# Designing a minibinder against a putative thioesterase domain

The target was the thioesterase putative domain-containing protein from an endosymbiont of *Galathealinum brachiosum*.

Target sequence: MLSAHELQQVLHNEIPLTQTIGIQVTECSPQRIELTAPLEPNINHKCTAFGGSLYSVAVLCGWSYVYQQMKLNQLTGHIVIQSSEVNYLQPVDGDIRAICEAENSPELKRFSKIYRRKGRARIHLQVKILFNNRVAVDFNGQYVVHC

Starting minibinder, 89 residues: SEKEKIEAVIQVLRMLKHQAMQKLKAAGGKSEELKKLIEGIKALKAKLQDNIDKLTYKEAKKMLFKVVPSLTEEEFEELYKEAEEMLKY

A model of the two together, with the target as the first chain:
Amino acid sequence: MLSAHELQQVLHNEIPLTQTIGIQVTECSPQRIELTAPLEPNINHKCTAFGGSLYSVAVLCGWSYVYQQMKLNQLTGHIVIQSSEVNYLQPVDGDIRAICEAENSPELKRFSKIYRRKGRARIHLQVKILFNNRVAVDFNGQYVVHC
Amino acid sequence: SEKEKIEAVIQVLRMLKHQAMQKLKAAGGKSEELKKLIEGIKALKAKLQDNIDKLTYKEAKKMLFKVVPSLTEEEFEELYKEAEEMLKY
Repeated sequence: MLSAHELQQVLHNEIPLTQTIGIQVTECSPQRIELTAPLEPNINHKCTAFGGSLYSVAVLCGWSYVYQQMKLNQLTGHIVIQSSEVNYLQPVDGDIRAICEAENSPELKRFSKIYRRKGRARIHLQVKILFNNRVAVDFNGQYVVHC
Repeated sequence: SEKEKIEAVIQVLRMLKHQAMQKLKAAGGKSEELKKLIEGIKALKAKLQDNIDKLTYKEAKKMLFKVVPSLTEEEFEELYKEAEEMLKY
């Protein structure tokens, strides 16, 4: 099982920009990934969170979830985002906190089976960025894993 | 409205925090005075956000000058006007 610290090292080593964004992995379990990033290096002209950084933390939260699922199933491969939709619902006036939860969905259950057979699989994930206990960003991504 | 005015004060606090963070970076992170200023600004911003319906503009402005005593009235007015423009969009 991959620890939060181990996943953080993977992110920083594989995707060096995550160090500049300041991404921390605060939770890494089979059901839930939580990423954080500090506000200051990620501000826009109004000194709230820059939309590009919000997108980056959200997409990487989903990426990390797929990575964890692959490790749990003893699989290797390349994870890429194929398509996504993002809705910016309110400003984020503090540190960025992104959460990806996916419970026993049909897509999740089929993911490792399809990947083992075909060397390629897709999974759709929802990520939420929270601020003041409200959803500030609603992210939906389709991830592809291939050999 | 009073709520709109306090939102502009909060925006001034965001701008002041950013300025202080840039000064701290230029000082190599080695200014306890700037660190204390930044923490004071963060705390006041959170307090104004949590109490926006319970405070007046006059109270919020007074609290700002207590946290940032080096700020002149003229500097505040310039930042406040800019903050109001930012909040229109």

Nothing was tested at the bench: all structures and effects on binding are a model's predictions.

## The acidic loop residues Glu40 and Asp93

Step 1 introduced M21Y in the binder's helix 1 and Q49R in helix 2. Neither old residue had contacts to report, because the starting design could not be placed reliably on the target. The variant ranked better and became the parent sequence, the basis for further mutations. Tyr21 rested against target Glu40, and Arg49 formed a salt bridge with target Asp93. A long, positive side chain suits an acidic loop, and an aromatic ring can cover the carbon stem of a glutamate, so either mutation could have helped.

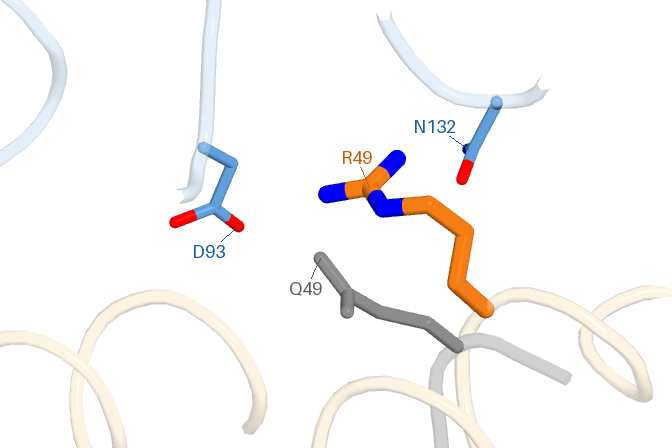
Q49R beside target Asp93 and Asn132, with the old side chain in gray, the new one in orange and target residues in blue. Only one of the repeated predictions is pictured each time, with dashes for its possible hydrogen bonds; the text follows the consensus of the predictions, so the two can differ.

Step 2 combined I10N with R49E. Binder Ile10, in helix 1, only grazed target Asp93, the salt-bridge partner of Arg49. The modelled interaction got weaker, and the parent sequence stayed. Asn10 made no lasting contact, Glu49 put a negative charge near Asp93, and binder Lys17 lost its salt bridge to target Glu40. Repulsion between the acids was a likely cause, although the loss of the hydrophobic isoleucine may have contributed.

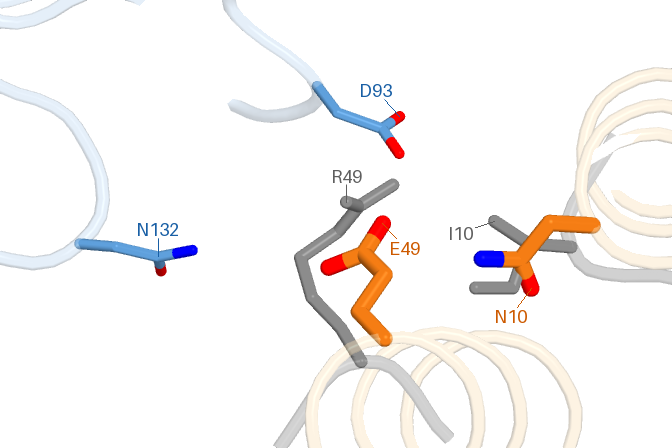
R49E and I10N, with target Asp93 and Asn132.

In step 3, K17Y and Y21F changed binder residues facing target Glu40: Lys17 paired with its charge, and Tyr21 lay against it. This design ranked worse and was dropped. It had no dependable binding pose, so new contacts could not be read. Removing the positive charge at position 17 was a plausible cause, but the hydroxyl of Tyr21 was lost at the same time.

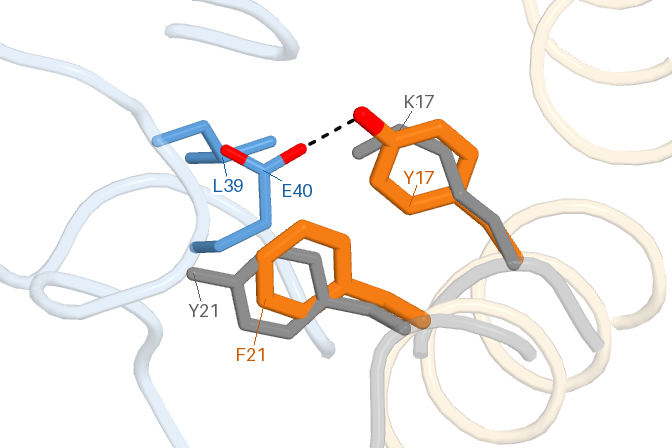
K17Y and Y21F near target Leu39 and Glu40.

Step 4 made K17R and K45I, replacing lysines that formed salt bridges with target Glu40 and Asp93, respectively. The result was predicted to bind far better, and both mutations were carried forward. Arg17 bridged Glu40 and Asp93, leaned on target Leu39 and hydrogen-bonded to the backbone of target Cys47. From helix 2, Ile45 packed against Asp93.

Other contacts shifted too. Binder Lys42 gained a salt bridge to target Asp95, binder Ala46 a backbone hydrogen bond to target Asn132, and binder Arg49 a hydrogen bond to target Gln90, while binder Arg14 stopped packing against Cys47 and Asp93. Arginine's flat guanidinium group can donate hydrogen bonds over a wider span than lysine's amine, which probably let it link these loops. Its share of the gain could not be separated from that of Ile45.

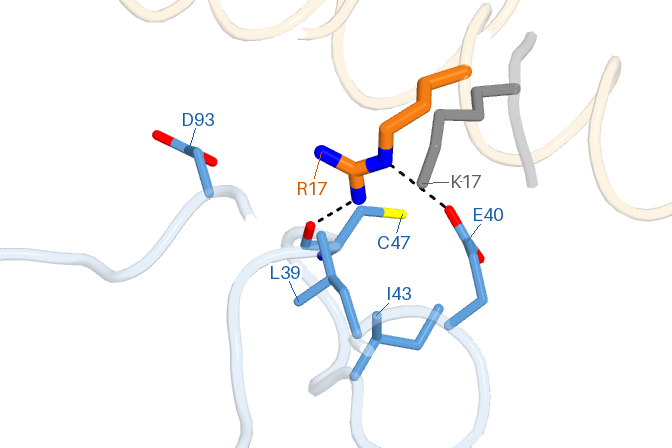
K17R among target Leu39, Glu40, Ile43, Cys47 and Asp93.

## Helix 2 and the target surface around Phe131

Step 5 tried A46L and Y89R. Binder Ala46 had the backbone hydrogen bond to target Asn132, and the terminal Tyr89 just brushed target Lys46. The ranking hardly moved, so the parent sequence was retained. Leu46 packed against target Phe131 and Asn132, while Arg89 only skimmed target His45 and Lys46. Binder Arg17 gained a hydrogen bond to the backbone of Asp93 but left Leu39, and the bridge from binder Lys42 to Asp95 disappeared. These gains and losses may have cancelled out.

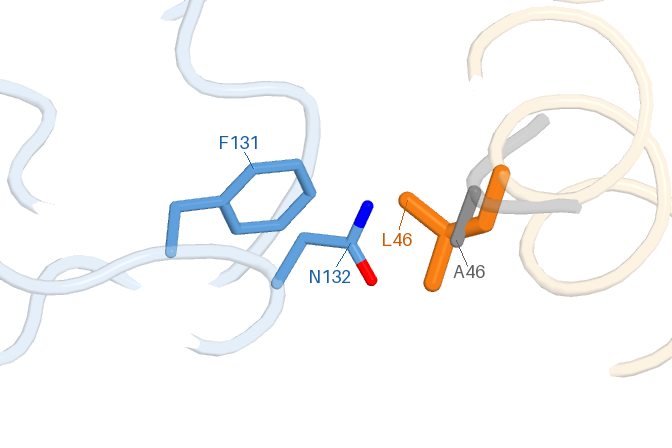
A46L next to target Phe131 and Asn132.

Step 6 restored two starting residues through R17K and R49Q. Binder Arg17 had been touching target Leu39, Glu40, Cys47 and Asp93. Binder Arg49 had paired with Asp93, lain against target Pro91 and Phe131, and hydrogen-bonded to Gln90 and the Pro91 backbone. The variant ranked far worse and was discarded. The model could no longer place it with confidence. Lysine keeps the charge but not the shape of arginine, and glutamine is shorter and neutral, so together they probably could not sustain these networks.

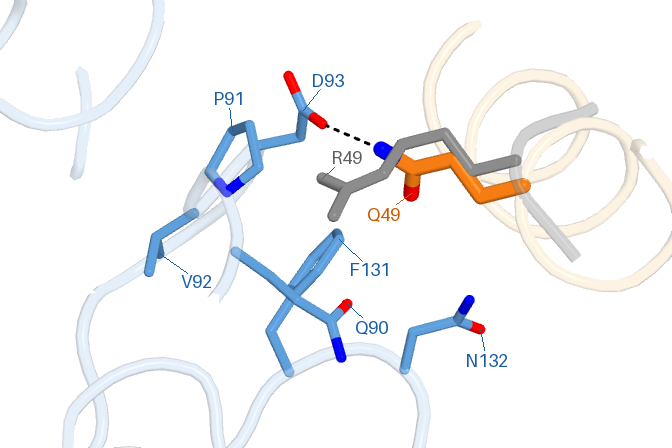
R49Q with target Gln90, Pro91, Val92, Asp93, Phe131 and Asn132.

Further along helix 2, step 7 introduced D50N and I52E. Binder Asp50 formed a salt bridge with Arg134 on a target strand, whereas Ile52 had no consistent contact with the target. The modelled interaction got stronger, and this design became the parent sequence. Asn50 hydrogen-bonded to Arg134, and Glu52 found no steady partner. Trading a salt bridge for a neutral hydrogen bond did not obviously explain the gain, and either mutation may have been responsible.

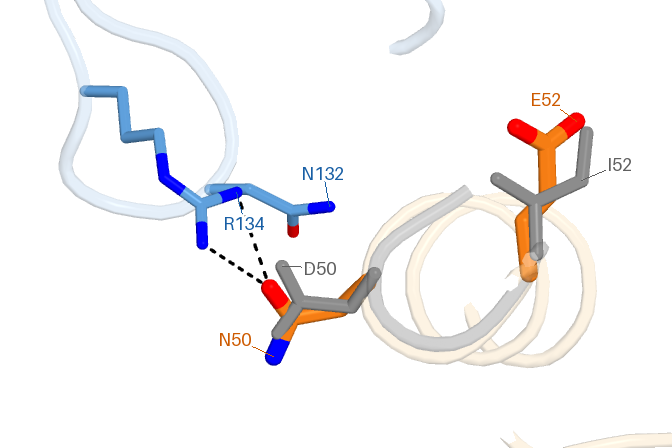
D50N and I52E, with target Asn132 and Arg134.

## Position 21 and the surfaces outside the interface

Step 8 paired Y21W with E84K. Binder Tyr21 sat against target Glu40, and Glu84 in helix 4 made no stable target contact. The design was predicted to bind worse and was not kept. Trp21 still met Glu40, and Lys84 remained unengaged. However, Glu40 lost its salt bridge with binder Arg17 and its hydrogen bond with binder His18. Binder Asn50 also let go of Arg134, although Arg17 gained a hydrogen bond to the Asp93 backbone. The larger ring may have disturbed the polar contacts around Glu40, but an effect of the charge reversal could not be excluded.

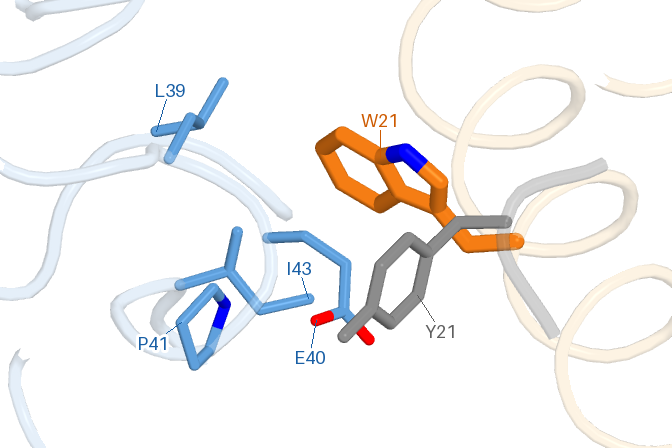
Y21W beside target Leu39, Glu40, Pro41 and Ile43.

Step 9 made K47Y in helix 2 and E85K in helix 4, where neither original residue touched the target consistently. Predicted binding was essentially unchanged, and the parent sequence stood. The new side chains did not engage the target either, which probably explained why such different chemistry mattered so little.

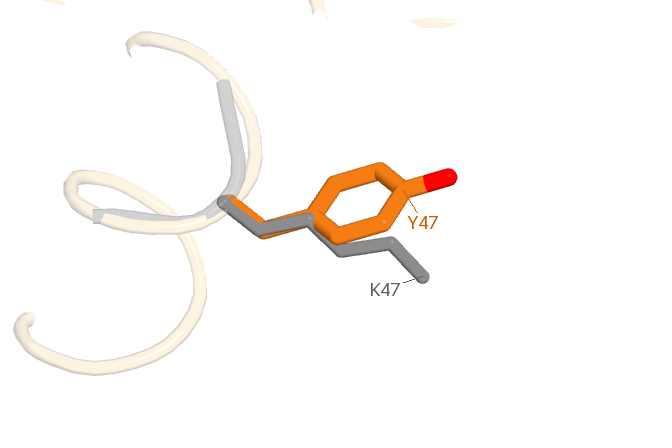
K47Y on the binder, with no target residue near enough to be drawn.

In step 10, A27S in helix 1 and K58E in helix 3 also replaced residues without regular target partners. This variant ranked about level with the parent sequence and was not adopted. Ser27 and Glu58 formed no lasting contacts, suggesting that these positions had little bearing on the interface.

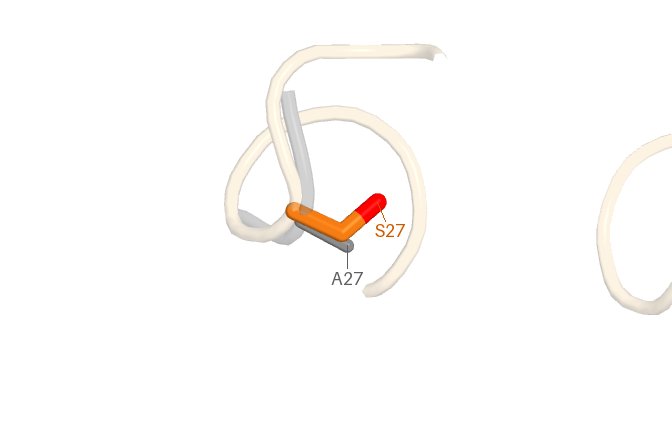
A27S on the binder, with no target residue within drawing range.

## Helix 1 and the target loop from Leu39 to Thr48

Step 11 combined R17Q with N50D. Binder Arg17 connected target Leu39, Glu40 and Cys47 with Asp93, and binder Asn50 hydrogen-bonded to target Arg134. The pair ranked worse and was set aside. Gln17 made only glancing contact with Leu39 and Glu40, while Asp50 recovered its salt bridge to Arg134. A shorter, neutral residue apparently could not span the target's acids. Reversing part of step 7 may also have carried a cost.

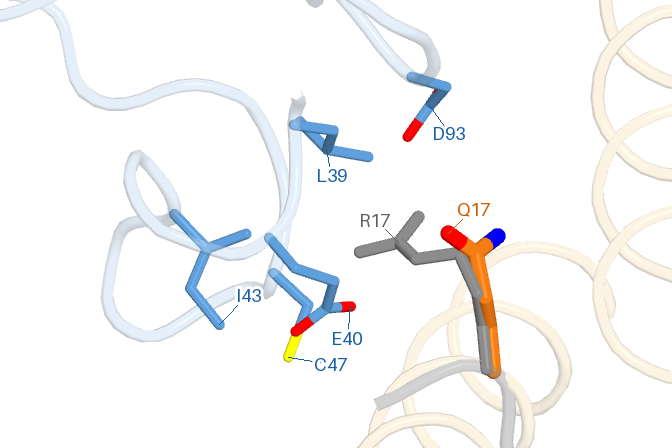
R17Q with target Leu39, Glu40, Ile43, Cys47 and Asp93.

Step 12 tested R17K with I45F, changing the arginine between target Glu40 and Asp93 and the isoleucine resting on Asp93. The modelled interaction became far weaker, and neither mutation was kept. No reliable pose emerged. Lys17 had been compatible with a defined pose in step 1, so lysine alone may not have been the whole cause. The bulky phenylalanine might also have crowded the loop bearing Asp93.

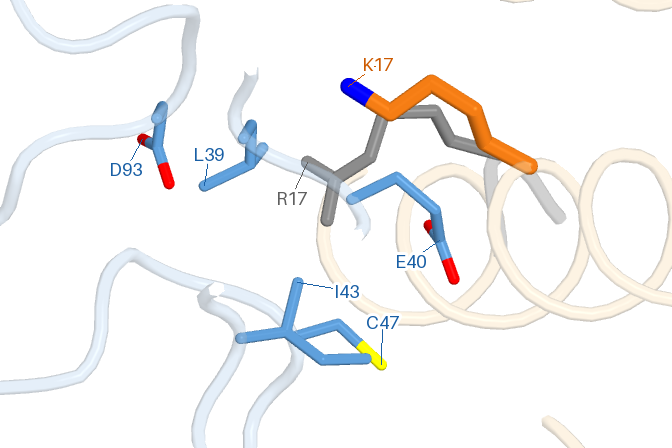
R17K with target Leu39, Glu40, Ile43, Cys47 and Asp93.

Step 13 made R14L and H18M on the same face of helix 1. Binder Arg14 lay against target Thr48 and formed a salt bridge with Asp93, while His18 hydrogen-bonded to target Glu40 and packed against Ile43 and Cys47. This design was predicted to bind far worse, leaving the parent sequence in place. Its position on the target was uncertain. Leucine and methionine offer hydrophobic surface but cannot replace polar bonds to carboxylates, a likely reason for the decline.

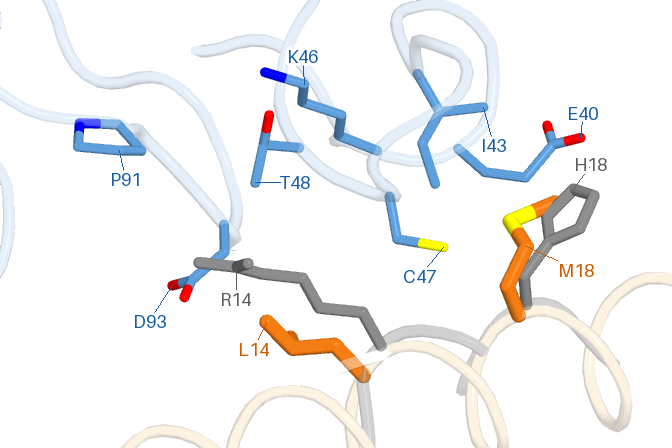
R14L and H18M among target Glu40, Ile43, Lys46, Cys47, Thr48, Pro91 and Asp93.

Step 14 introduced R17E and H18F at neighboring binder positions that both contacted target Glu40 and Cys47. The variant ranked far worse and was rejected. Without a trustworthy pose, the explanation rested on chemistry: Glu17 would put a negative charge between target Glu40 and Asp93, and Phe18 would keep a ring but lose histidine's hydrogen bond.

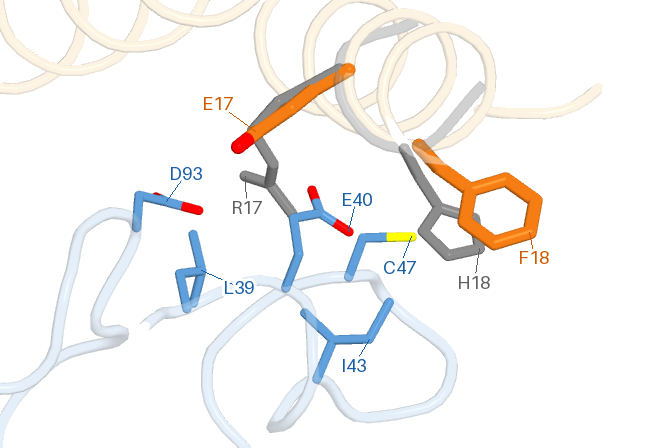
H18F and R17E, with the variant laid onto the earlier design's pose, beside target Leu39, Glu40, Ile43, Cys47 and Asp93.

In step 15, Q11R accompanied R49I. Binder Gln11 hydrogen-bonded to the backbone of target Lys46, and Arg49 engaged target Gln90, Pro91, Phe131 and Asp93. Predicted binding was far worse, so the parent sequence remained. The model found no convincing placement for the variant. Short, branched isoleucine could supply neither the reach nor the polar bonds of Arg49, and Arg11 might have been unwelcome near the positive Lys46. Their separate effects were unknown.

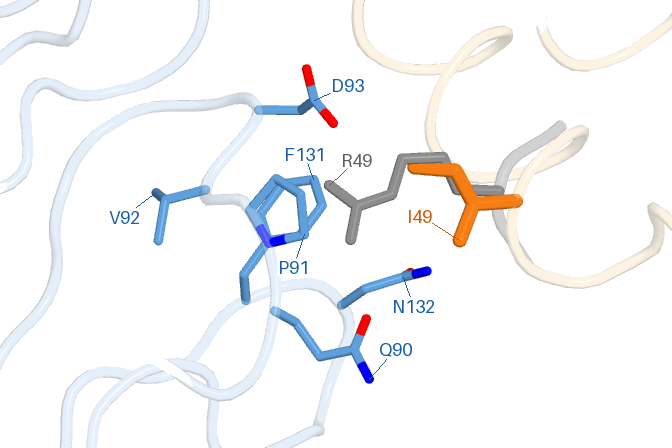
R49I with target Gln90, Pro91, Val92, Asp93, Phe131 and Asn132.

Step 16 made R17L and H18V, replacing the arginine that bridged target Glu40 and Asp93 and the histidine that met Glu40, Ile43 and Cys47. The modelled interaction got weaker, and the mutations were dropped. Leu17 scarcely reached target Leu39, while Val18 kept the packing against Ile43 and Cys47. Binder Tyr21 and Met86 gained packing against target Ile43 and Lys46, respectively. These contacts apparently did not make up for the lost salt bridges and hydrogen bonds.

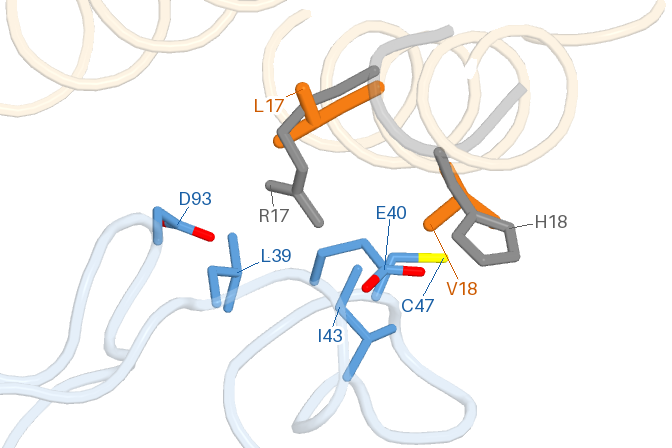
H18V and R17L near target Leu39, Glu40, Ile43, Cys47 and Asp93.

## The interface as a whole

The best design came from step 7 and carried K17R, M21Y, K45I, Q49R, D50N and I52E. It ranked far better than the starting design, and its interface was predicted with confidence.

Final sequence: SEKEKIEAVIQVLRMLRHQAYQKLKAAGGKSEELKKLIEGIKALIAKLRNNEDKLTYKEAKKMLFKVVPSLTEEEFEELYKEAEEMLKY

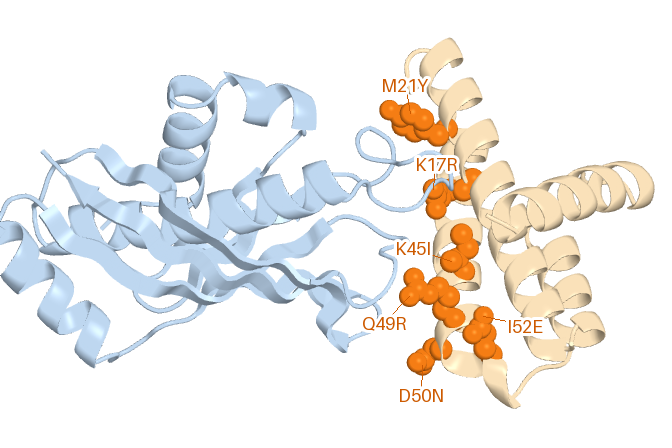
The whole final complex, with the target in pale blue, the binder in pale orange and side chains that differ from the start as orange spheres.

The predictions favored a binder that surrounded target Asp93 with arginines at positions 14, 17 and 49. Each did more than supply charge: Arg14 also met target Thr48, Arg17 reached Leu39, Glu40 and the Cys47 backbone, and Arg49 engaged Gln90, Pro91 and Phe131. Because mutations came in pairs, preferences at single positions remained inferences.

Around this center, helix 1 of the favored design offered a hydrogen-bonding Gln11 to the target's Lys46 backbone, a His18 able both to bond with Glu40 and to pack against Ile43 and Cys47, and an aromatic Tyr21 against Glu40. Helix 2 supplied a positive Lys42 for target Asp95, an aliphatic Ile45 against Asp93, a backbone hydrogen bond from Ala46 to Asn132, and a neutral, polar Asn50 for Arg134.

The predictions argued against acidic, neutral or hydrophobic replacements at binder positions 17 and 49, and against treating lysine as equivalent to Arg17. Designs with nonpolar residues at 14 and 18, tryptophan at 21 or phenylalanine at 45 also ranked worse. The mutations tried at 27, 47, 58 and 85, outside the interface, made little predicted difference.